Nanobody design against the PI3K-ABD domain

The target is the PI3K-ABD domain of human phosphatidylinositol 4,5-bisphosphate 3-kinase catalytic subunit alpha isoform.

Target sequence: MPPRILVECLLPNGMIVTLECLREATLITIKHELFKEARKYPLHQLLQDESSYIFVSVTQEAEREEFFDETRRLCDLRLFQPFLKVIEPV

Starting nanobody, numbered sequentially along its chain: EVQLVESGGGLVQAGGSLRLSCAASGFTVSTSIMGWYRQAPGKQRVVVASISPTGGTKYPDSVKGRFTISRDNAKNTVYLQMNSLKPEDTAVYYCAKLDIERDLEFHWGQGTQVTVSS

Backbone model:
């Protein structure tokens, strides 16, 4: 398995940002890099601070999972595709 | 209205090949995250292939090297080429679309039966 993988991230402002992440990167690291990259674009002005958001995705079992534990690593999530959506938790 | 219609299932001897098709309507395959799942009787539905809009594919080890997901964007269709089929590949195969625009819900086809005899 490659040490780095491409992760597509969908932000609440409609932006899709592709990051190259270490497979063992934690979600909190990925979120920080995502918001850092998003700040390069004018639409970032629609976003709240990264602490307002969590990632959600789907697992290989087709189950939606909200990732409240941001210390989890990308390689441990068992995702259907390396895709992460950014949401405000309810 | 999202619709997914699978075809191409059937009975095949071990070692044989089948190609499944999934005709999609109501959305664009090329910009969607698509996959194939299978479900054997009494078991949970499990992924056998997925493809991202950028063309990145994933396979579980159980089918890697034997199964290939692909798409024809002009026909708005997704395929699953299944080679070197084994009796344990017997299942109902479902085409799936992940709806990233709403709440990460899957849209499923009706399924197509694949039966691999020894």
């Amino acid at each position: 398995m490659p040490p780095r993988i491409l992760v597509e991230c969908l932000l609440p402002n409609g932006m899709i940002v592709t990051l190259e992440c270490l497979r063992e990167a934690t979600l909190i690291t990925i979120k920080h890099e995502l918001f850092k990259e998003a700040r390069k674009y004018p639409l970032h002005q629609l976003l709240q601070d990264e602490s307002s958001y969590i990632f959600v995705s789907v697992t290989q079992e087709a189950e939606r999972e909200e990732f409240f534990d941001e210390t989890r690593r990308l390689c441990d999530l068992r995702l259907f595709q390396p895709f992460l959506k950014v949401i405000e938790p309810v | 209205e999202v619709q997914l219609v699978e075809s191409g299932g059937g009975l095949v001897q071990a070692g044989g090949s089948l190609r499944l098709s999934c005709a999609a309507s109501g959305f664009t395959v090329s910009t969607s995250i698509m996959g194939w799942y299978r479900q054997a009787p009494g078991k949970q539905r499990v992924v056998v292939a997925s493809i991202s809009p950028t063309g990145g594919t994933k396979y579980p080890d159980s089918v890697k090297g034997r199964f290939t997901i692909s798409r024809d964007n002009a026909k708005n269709t997704v395929y699953l080429q299944m080679n070197s089929l084994k009796p344990e590949d017997t299942a109902v195969y479902y085409c799936a679309k992940l709806d990233i625009e709403r709440d990460l819900e899957f849209h499923w086809g009706q399924g197509t039966q694949v039966t691999v005899s020894s």

Every structure and outcome here comes from computational prediction, and none from an experiment.

1. The binder takes Lys58→His and Asp103→Leu. Lys58 hydrogen-bonds to the backbone of target Leu79, and Asp103 forms a salt bridge with target Arg64. Compared with the starting template, the candidate is predicted to preserve affinity. His58 only grazes the target, while Leu103 bonds to Arg64 through its backbone. New contacts elsewhere may offset the losses. The template stays.

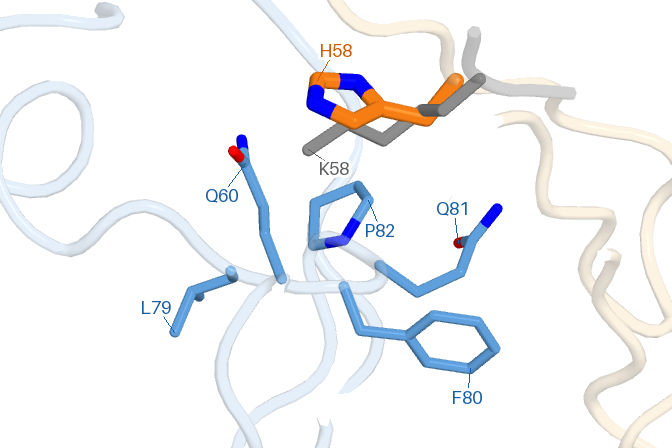
Lys58→His beside target Gln60 and Leu79 to Pro82, with the old side chain gray, the new one orange and target residues blue. Each close-up shows one of several predicted models, with close polar atoms joined by dashes; the discussion ignores those that don't recur across predictions.

2. The changes are Ile33→Leu in CDR1 and Gly56→Ser in CDR2. Ile33 rests against target Phe80, Gln81 and Phe83, and the Gly56 backbone bonds to Gln81. The pair seems not to matter for predicted binding and is not kept. Leu33 loses Phe80 but retains the others, and Ser56 preserves the backbone bond, which probably limits the effect.

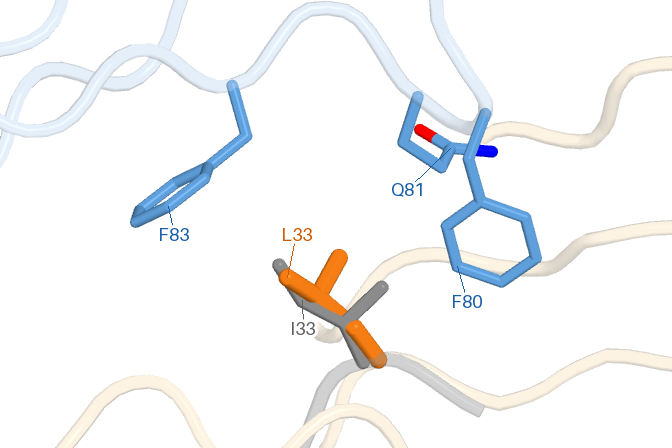
Ile33→Leu with target Phe80, Gln81 and Phe83.

3. CDR2 takes Ser52→Tyr and Gly56→Thr. Ser52 brushes target Gln81, the partner of the Gly56 backbone. Modelled binding worsens greatly. The binder cannot be placed reliably, so no contacts are available to explain the loss.

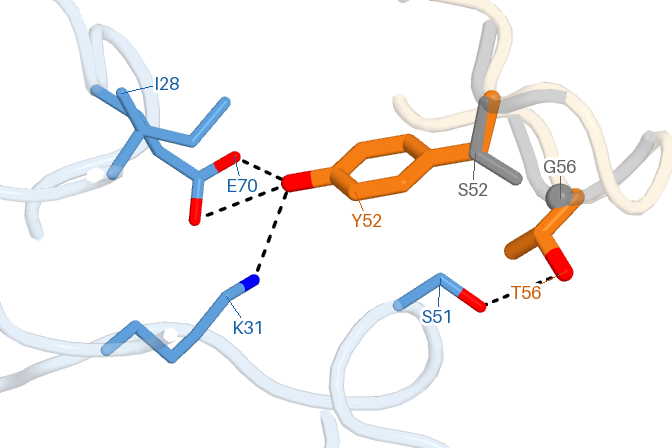
Ser52→Tyr and Gly56→Thr, with the old binder laid onto the new pose, near target Ile28, Lys31, Ser51 and Glu70.

4. Lys58→Met comes with Ile100→Leu in CDR3. Lys58 bonds to the backbone of target Leu79, and Ile100 lies against target Phe83. Predicted affinity increases, and this candidate becomes the template. Met58 lightly touches target Phe80 and Gln81, and Leu100 keeps Phe83. In the framework, Tyr37 moves its hydrogen bond from the backbone of target Gln60 to that of Thr59, and Gln44 meets target Glu61. Candidate 1 shows the same shifts without a gain, so the cause is unclear.

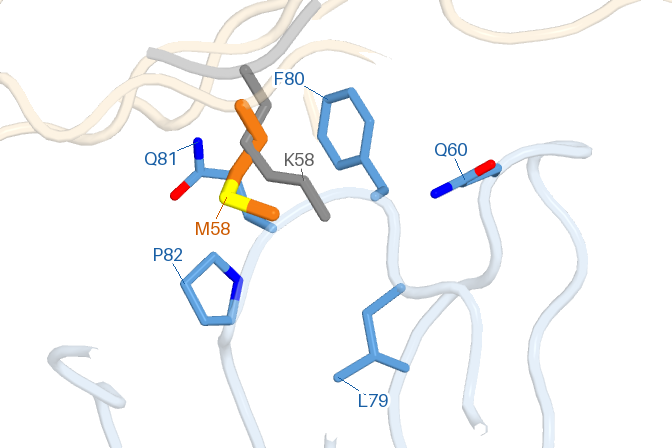
Lys58→Met with target Gln60 and Leu79 to Pro82.

5. This candidate combines Ile33→Ala, Gly56→Ser and Met58→Glu. Ile33 covers target Phe80, Gln81 and Phe83; Gly56 bonds to Gln81, and Met58 skims Phe80 and Gln81. It is modelled as a compromised binder. Ala33 scarcely reaches Phe80, Ser56 keeps its bond and Glu58 meets target Pro82, while binder Tyr37 and Gln44 lose hydrogen bonds. Reduced hydrophobic cover may contribute, though no change is isolated.

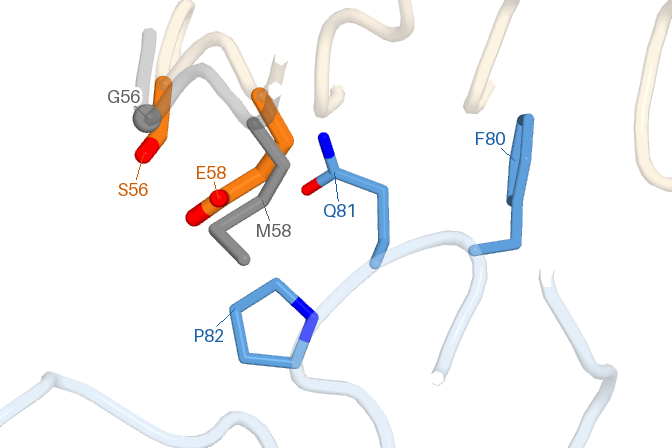
Met58→Glu and Gly56→Ser with target Phe80, Gln81 and Pro82.

6. Gly56→Ser is paired with Glu101→Leu in CDR3. Gly56 bonds to target Gln81, and Glu101 has no lasting contact. Relative to the template, the pair is predicted to reduce affinity. Ser56 retains the bond, and Leu101 only grazes target Leu10 and Lys85. A poorly buried leucine may be costly, but the contacts do not settle it.

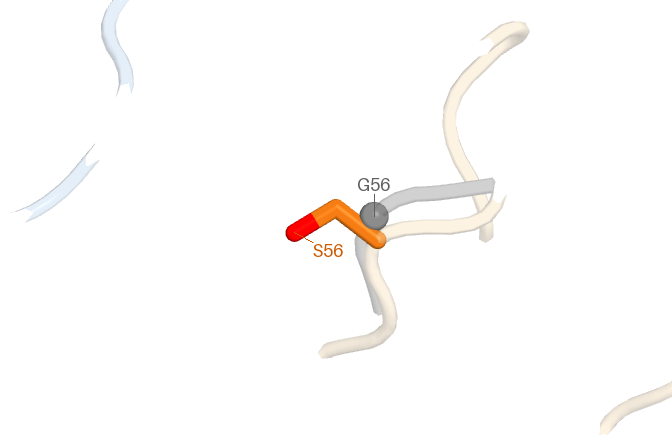
Gly56→Ser, with no target residue close enough to draw.

7. The changes are Ser50→Gln, Ile51→His and Leu98→Phe. Ser50 in CDR2 sits against target Phe80 and Gln81, hydrogen-bonding to both. Ile51 brushes Gln81, and Leu98 in CDR3 contacts target Val58 and Phe80. The combination seems to hurt predicted binding severely. No dependable pose emerges; larger side chains plausibly crowd Phe80.

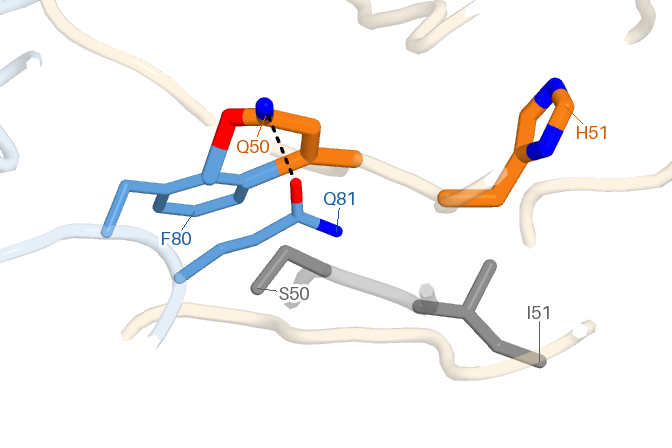
Ser50→Gln and Ile51→His with target Phe80 and Gln81.

8. Ser52→Asn alone replaces a serine that just reaches target Gln81. Computed binding improves slightly, and the change enters the template. Asn52 both lies against Gln81 and hydrogen-bonds to it, so the longer amide side chain probably spans a gap that serine leaves.

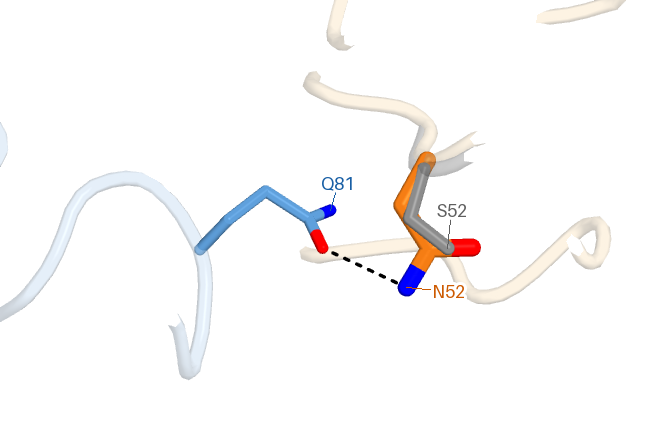
Ser52→Asn with target Gln81.

9. Gly35→His in CDR1 accompanies Ser50→Tyr. Gly35 lightly touches target Phe80, and Ser50 bonds to that residue's backbone and to target Gln81. Predicted affinity decreases sharply. The pose is uncertain, but two added rings may not fit where small residues approach Phe80.

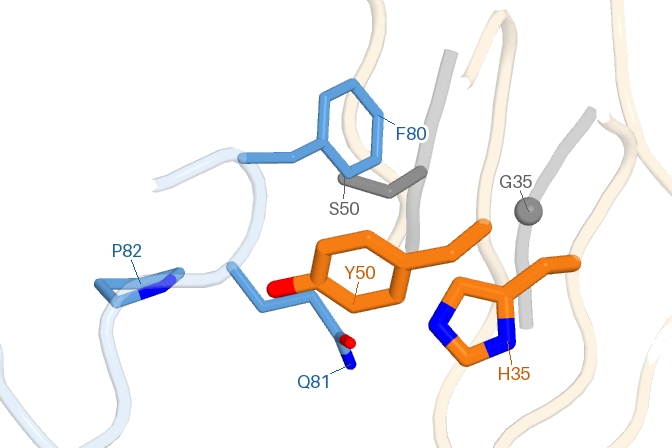
Ser50→Tyr and Gly35→His with target Phe80, Gln81 and Pro82.

10. Asp103→Gly removes the CDR3 side chain that forms a salt bridge with target Arg64. The candidate is modelled as a binder equivalent to the template, which stays. Gly103 bonds to Arg64 through its backbone, and binder Leu100 gains a backbone bond to target Lys85. These may compensate, making the salt bridge dispensable.

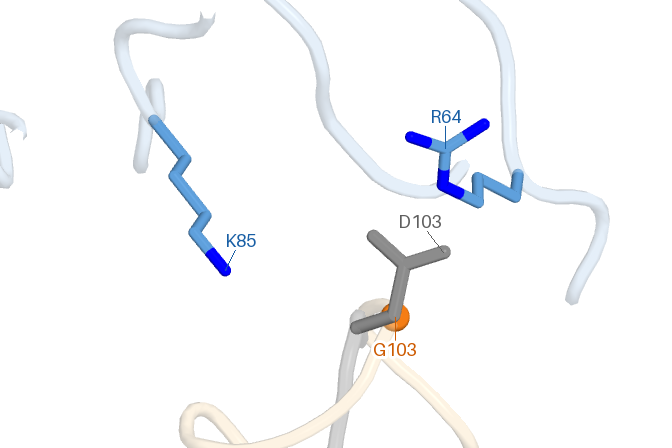
Asp103→Gly with target Arg64 and Lys85.

11. Gly56→Ser is made alone, at a residue whose backbone bonds to target Gln81. It is predicted to preserve the template's affinity and is not kept. Binder Met58 shifts from target Phe80 to Gln81 and Pro82. The backbone bond persists, presumably because it needs no side chain.

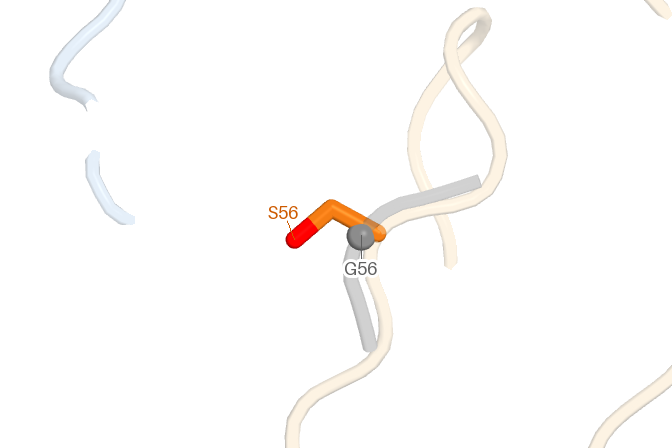
Gly56→Ser, with no target residue within drawing range.

12. Pro53→Asn, Gly56→Ser and Arg102→Pro come together. In the template, Pro53 and Arg102 make no stable contact, while Gly56 bonds to target Gln81. The set seems to help predicted binding, and all three are carried forward. Asn53 stays off the target, and Ser56 keeps its bond. The backbones of Pro102 and Leu100 bond to target Lys85, which also gains a salt bridge with binder Glu101. Proline may steady CDR3 against Lys85, although its share is not isolated.

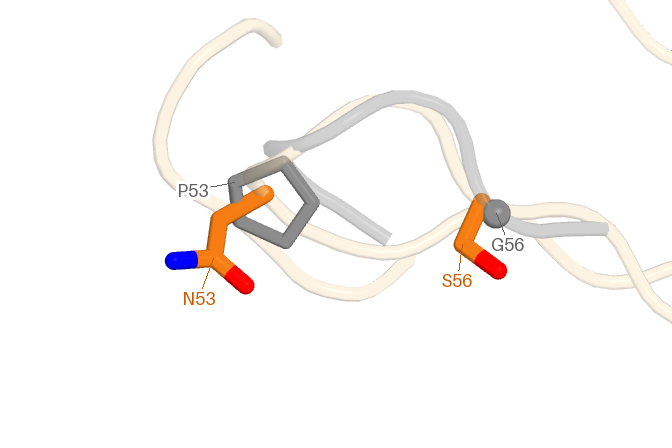
Gly56→Ser and Pro53→Asn, with no target residue near enough to show.

13. The binder takes Asn52→Leu and Asp103→Arg. Asn52 hydrogen-bonds to target Gln81, and Asp103 pairs with target Arg64. Modelled binding worsens greatly. Leu52 touches Gln81 without bonding, and Arg103 puts a positive charge beside Arg64. Repulsion and the missing hydrogen bond could both contribute.

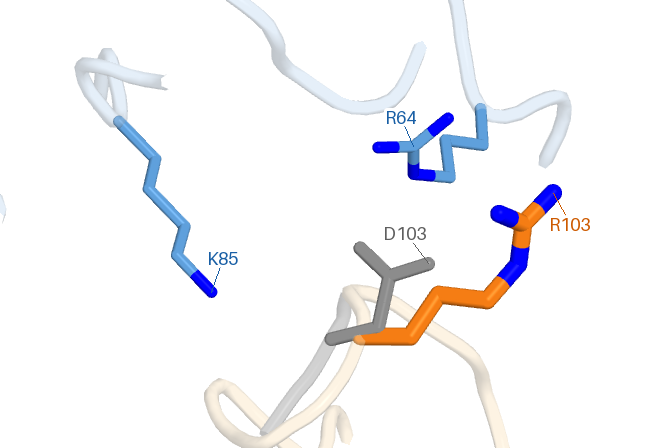
Asp103→Arg with target Arg64 and Lys85.

14. The changes are Asn52→Met, Met58→Trp and Pro102→Arg. Asn52 bonds to target Gln81, Met58 rests on target Gln81 and Pro82, and the Pro102 backbone bonds to target Lys85. Expected affinity decreases steeply. Met52 contacts target Glu8 and Gln81 without bonding, Trp58 lies on target Gln60 instead, and Arg102 loses steady contact. The damage may be spread across both loops.

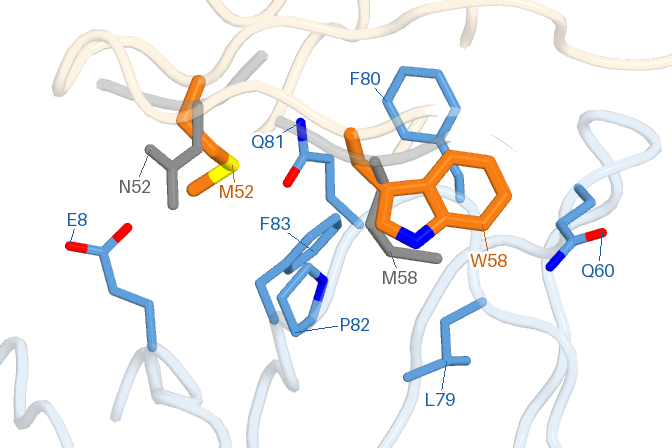
Met58→Trp and Asn52→Met with target Glu8, Gln60 and Leu79 to Phe83.

15. Ser56→Gly reverts a residue whose backbone bonds to target Gln81. In the prediction, the candidate binds about as well as the template, so Ser56 stays. Glycine makes the same bond, again suggesting that the serine side chain adds little.

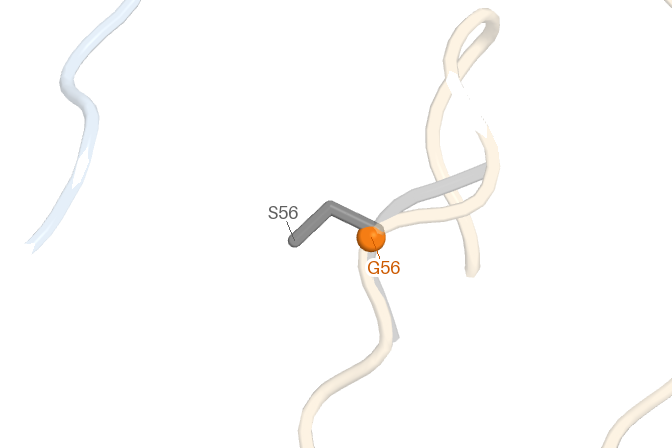
Ser56→Gly, with no target residue close enough to draw.

16. Asn52→Tyr and Ser56→Ile alter two residues that hydrogen-bond to target Gln81. Compared with the template, they are predicted to reduce affinity. Ile56 keeps the backbone bond. Tyr52 spreads over target Glu8, Gln81 and Phe83 and now bonds to Glu8, while binder Ile33 loses Gln81 and Phe83, and Tyr37 loses its bond to target Thr59. The added bulk may unsettle the fit.

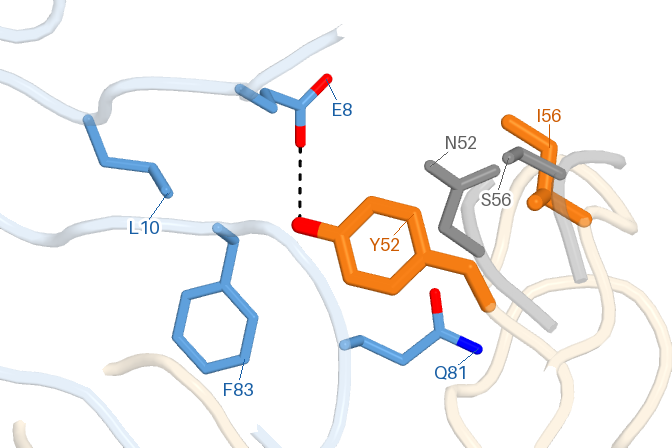
Asn52→Tyr and Ser56→Ile with target Glu8, Leu10, Gln81 and Phe83.

17. Met58→Asp is paired with Leu100→Ile. Met58 contacts target Gln81 and Pro82; Leu100 lies on target Phe83 and bonds through its backbone to target Lys85. The pair seems not to matter for computed binding, and the template stays. Asp58 makes only glancing contacts, and binder Ile33 loses some packing. Ile100 keeps both partners and adds target Leu10, possibly balancing this.

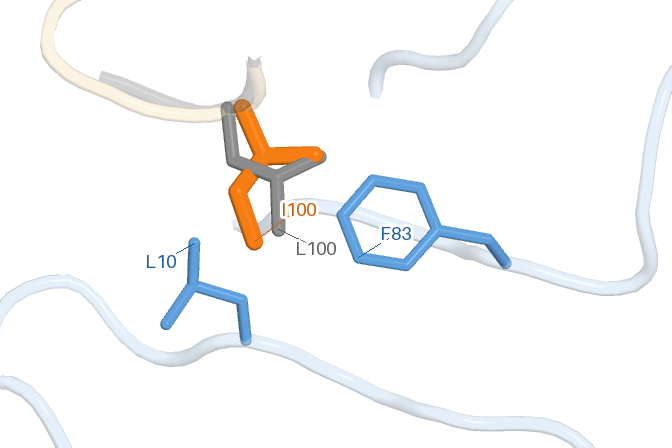
Leu100→Ile with target Leu10 and Phe83.

The best design is candidate 12, which has a confidently modelled interface and is predicted to bind far better than the start. It carries Ser52→Asn, Pro53→Asn, Gly56→Ser, Lys58→Met, Ile100→Leu and Arg102→Pro.

Final sequence: EVQLVESGGGLVQAGGSLRLSCAASGFTVSTSIMGWYRQAPGKQRVVVASINNTGSTMYPDSVKGRFTISRDNAKNTVYLQMNSLKPEDTAVYYCAKLDLEPDLEFHWGQGTQVTVSS

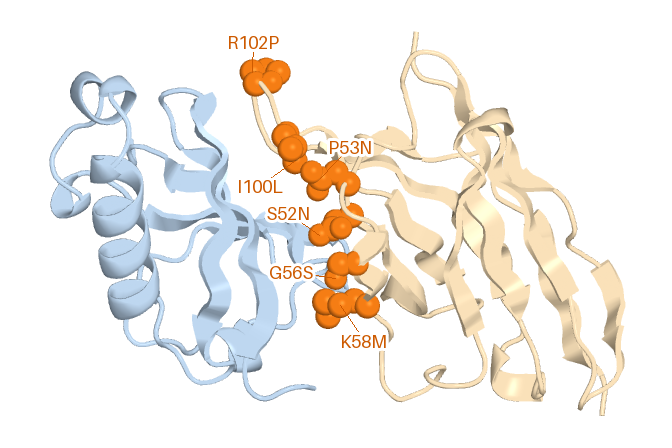
The final complex, with the target pale blue, the binder pale orange and side chains that differ from the start as orange spheres.

The predictions favor hydrophobic cover over target Val58, Phe80 and Phe83, supplied by binder Ile33, Tyr37, Val47, Leu98, Leu100, Leu104 and Phe106. Framework Tyr37, Gln44, Val47 and Trp108 also hold the target stretch from Thr59 to Glu63. Beside target Gln81, compact hydrogen-bonding residues are favored: binder Ser50 and Asn52, the latter giving the only gain, a slight one, traced to a single change. The favored CDR3 engages target Lys85 through Glu101 and the backbones of Leu100 and Pro102.

Other binder positions allow more freedom. Position 56 accepts glycine or serine, 100 accepts leucine or isoleucine, 58 shows no clear requirement, and 103 can give up its salt bridge.

The predictions disfavor bulk near target Phe80 at binder positions 35, 50 and 98, large or hydrophobic residues at 52, alanine at 33, leucine at 101, and a positive charge at 103 facing target Arg64. Each of these cautions is inferred from candidates with several changes.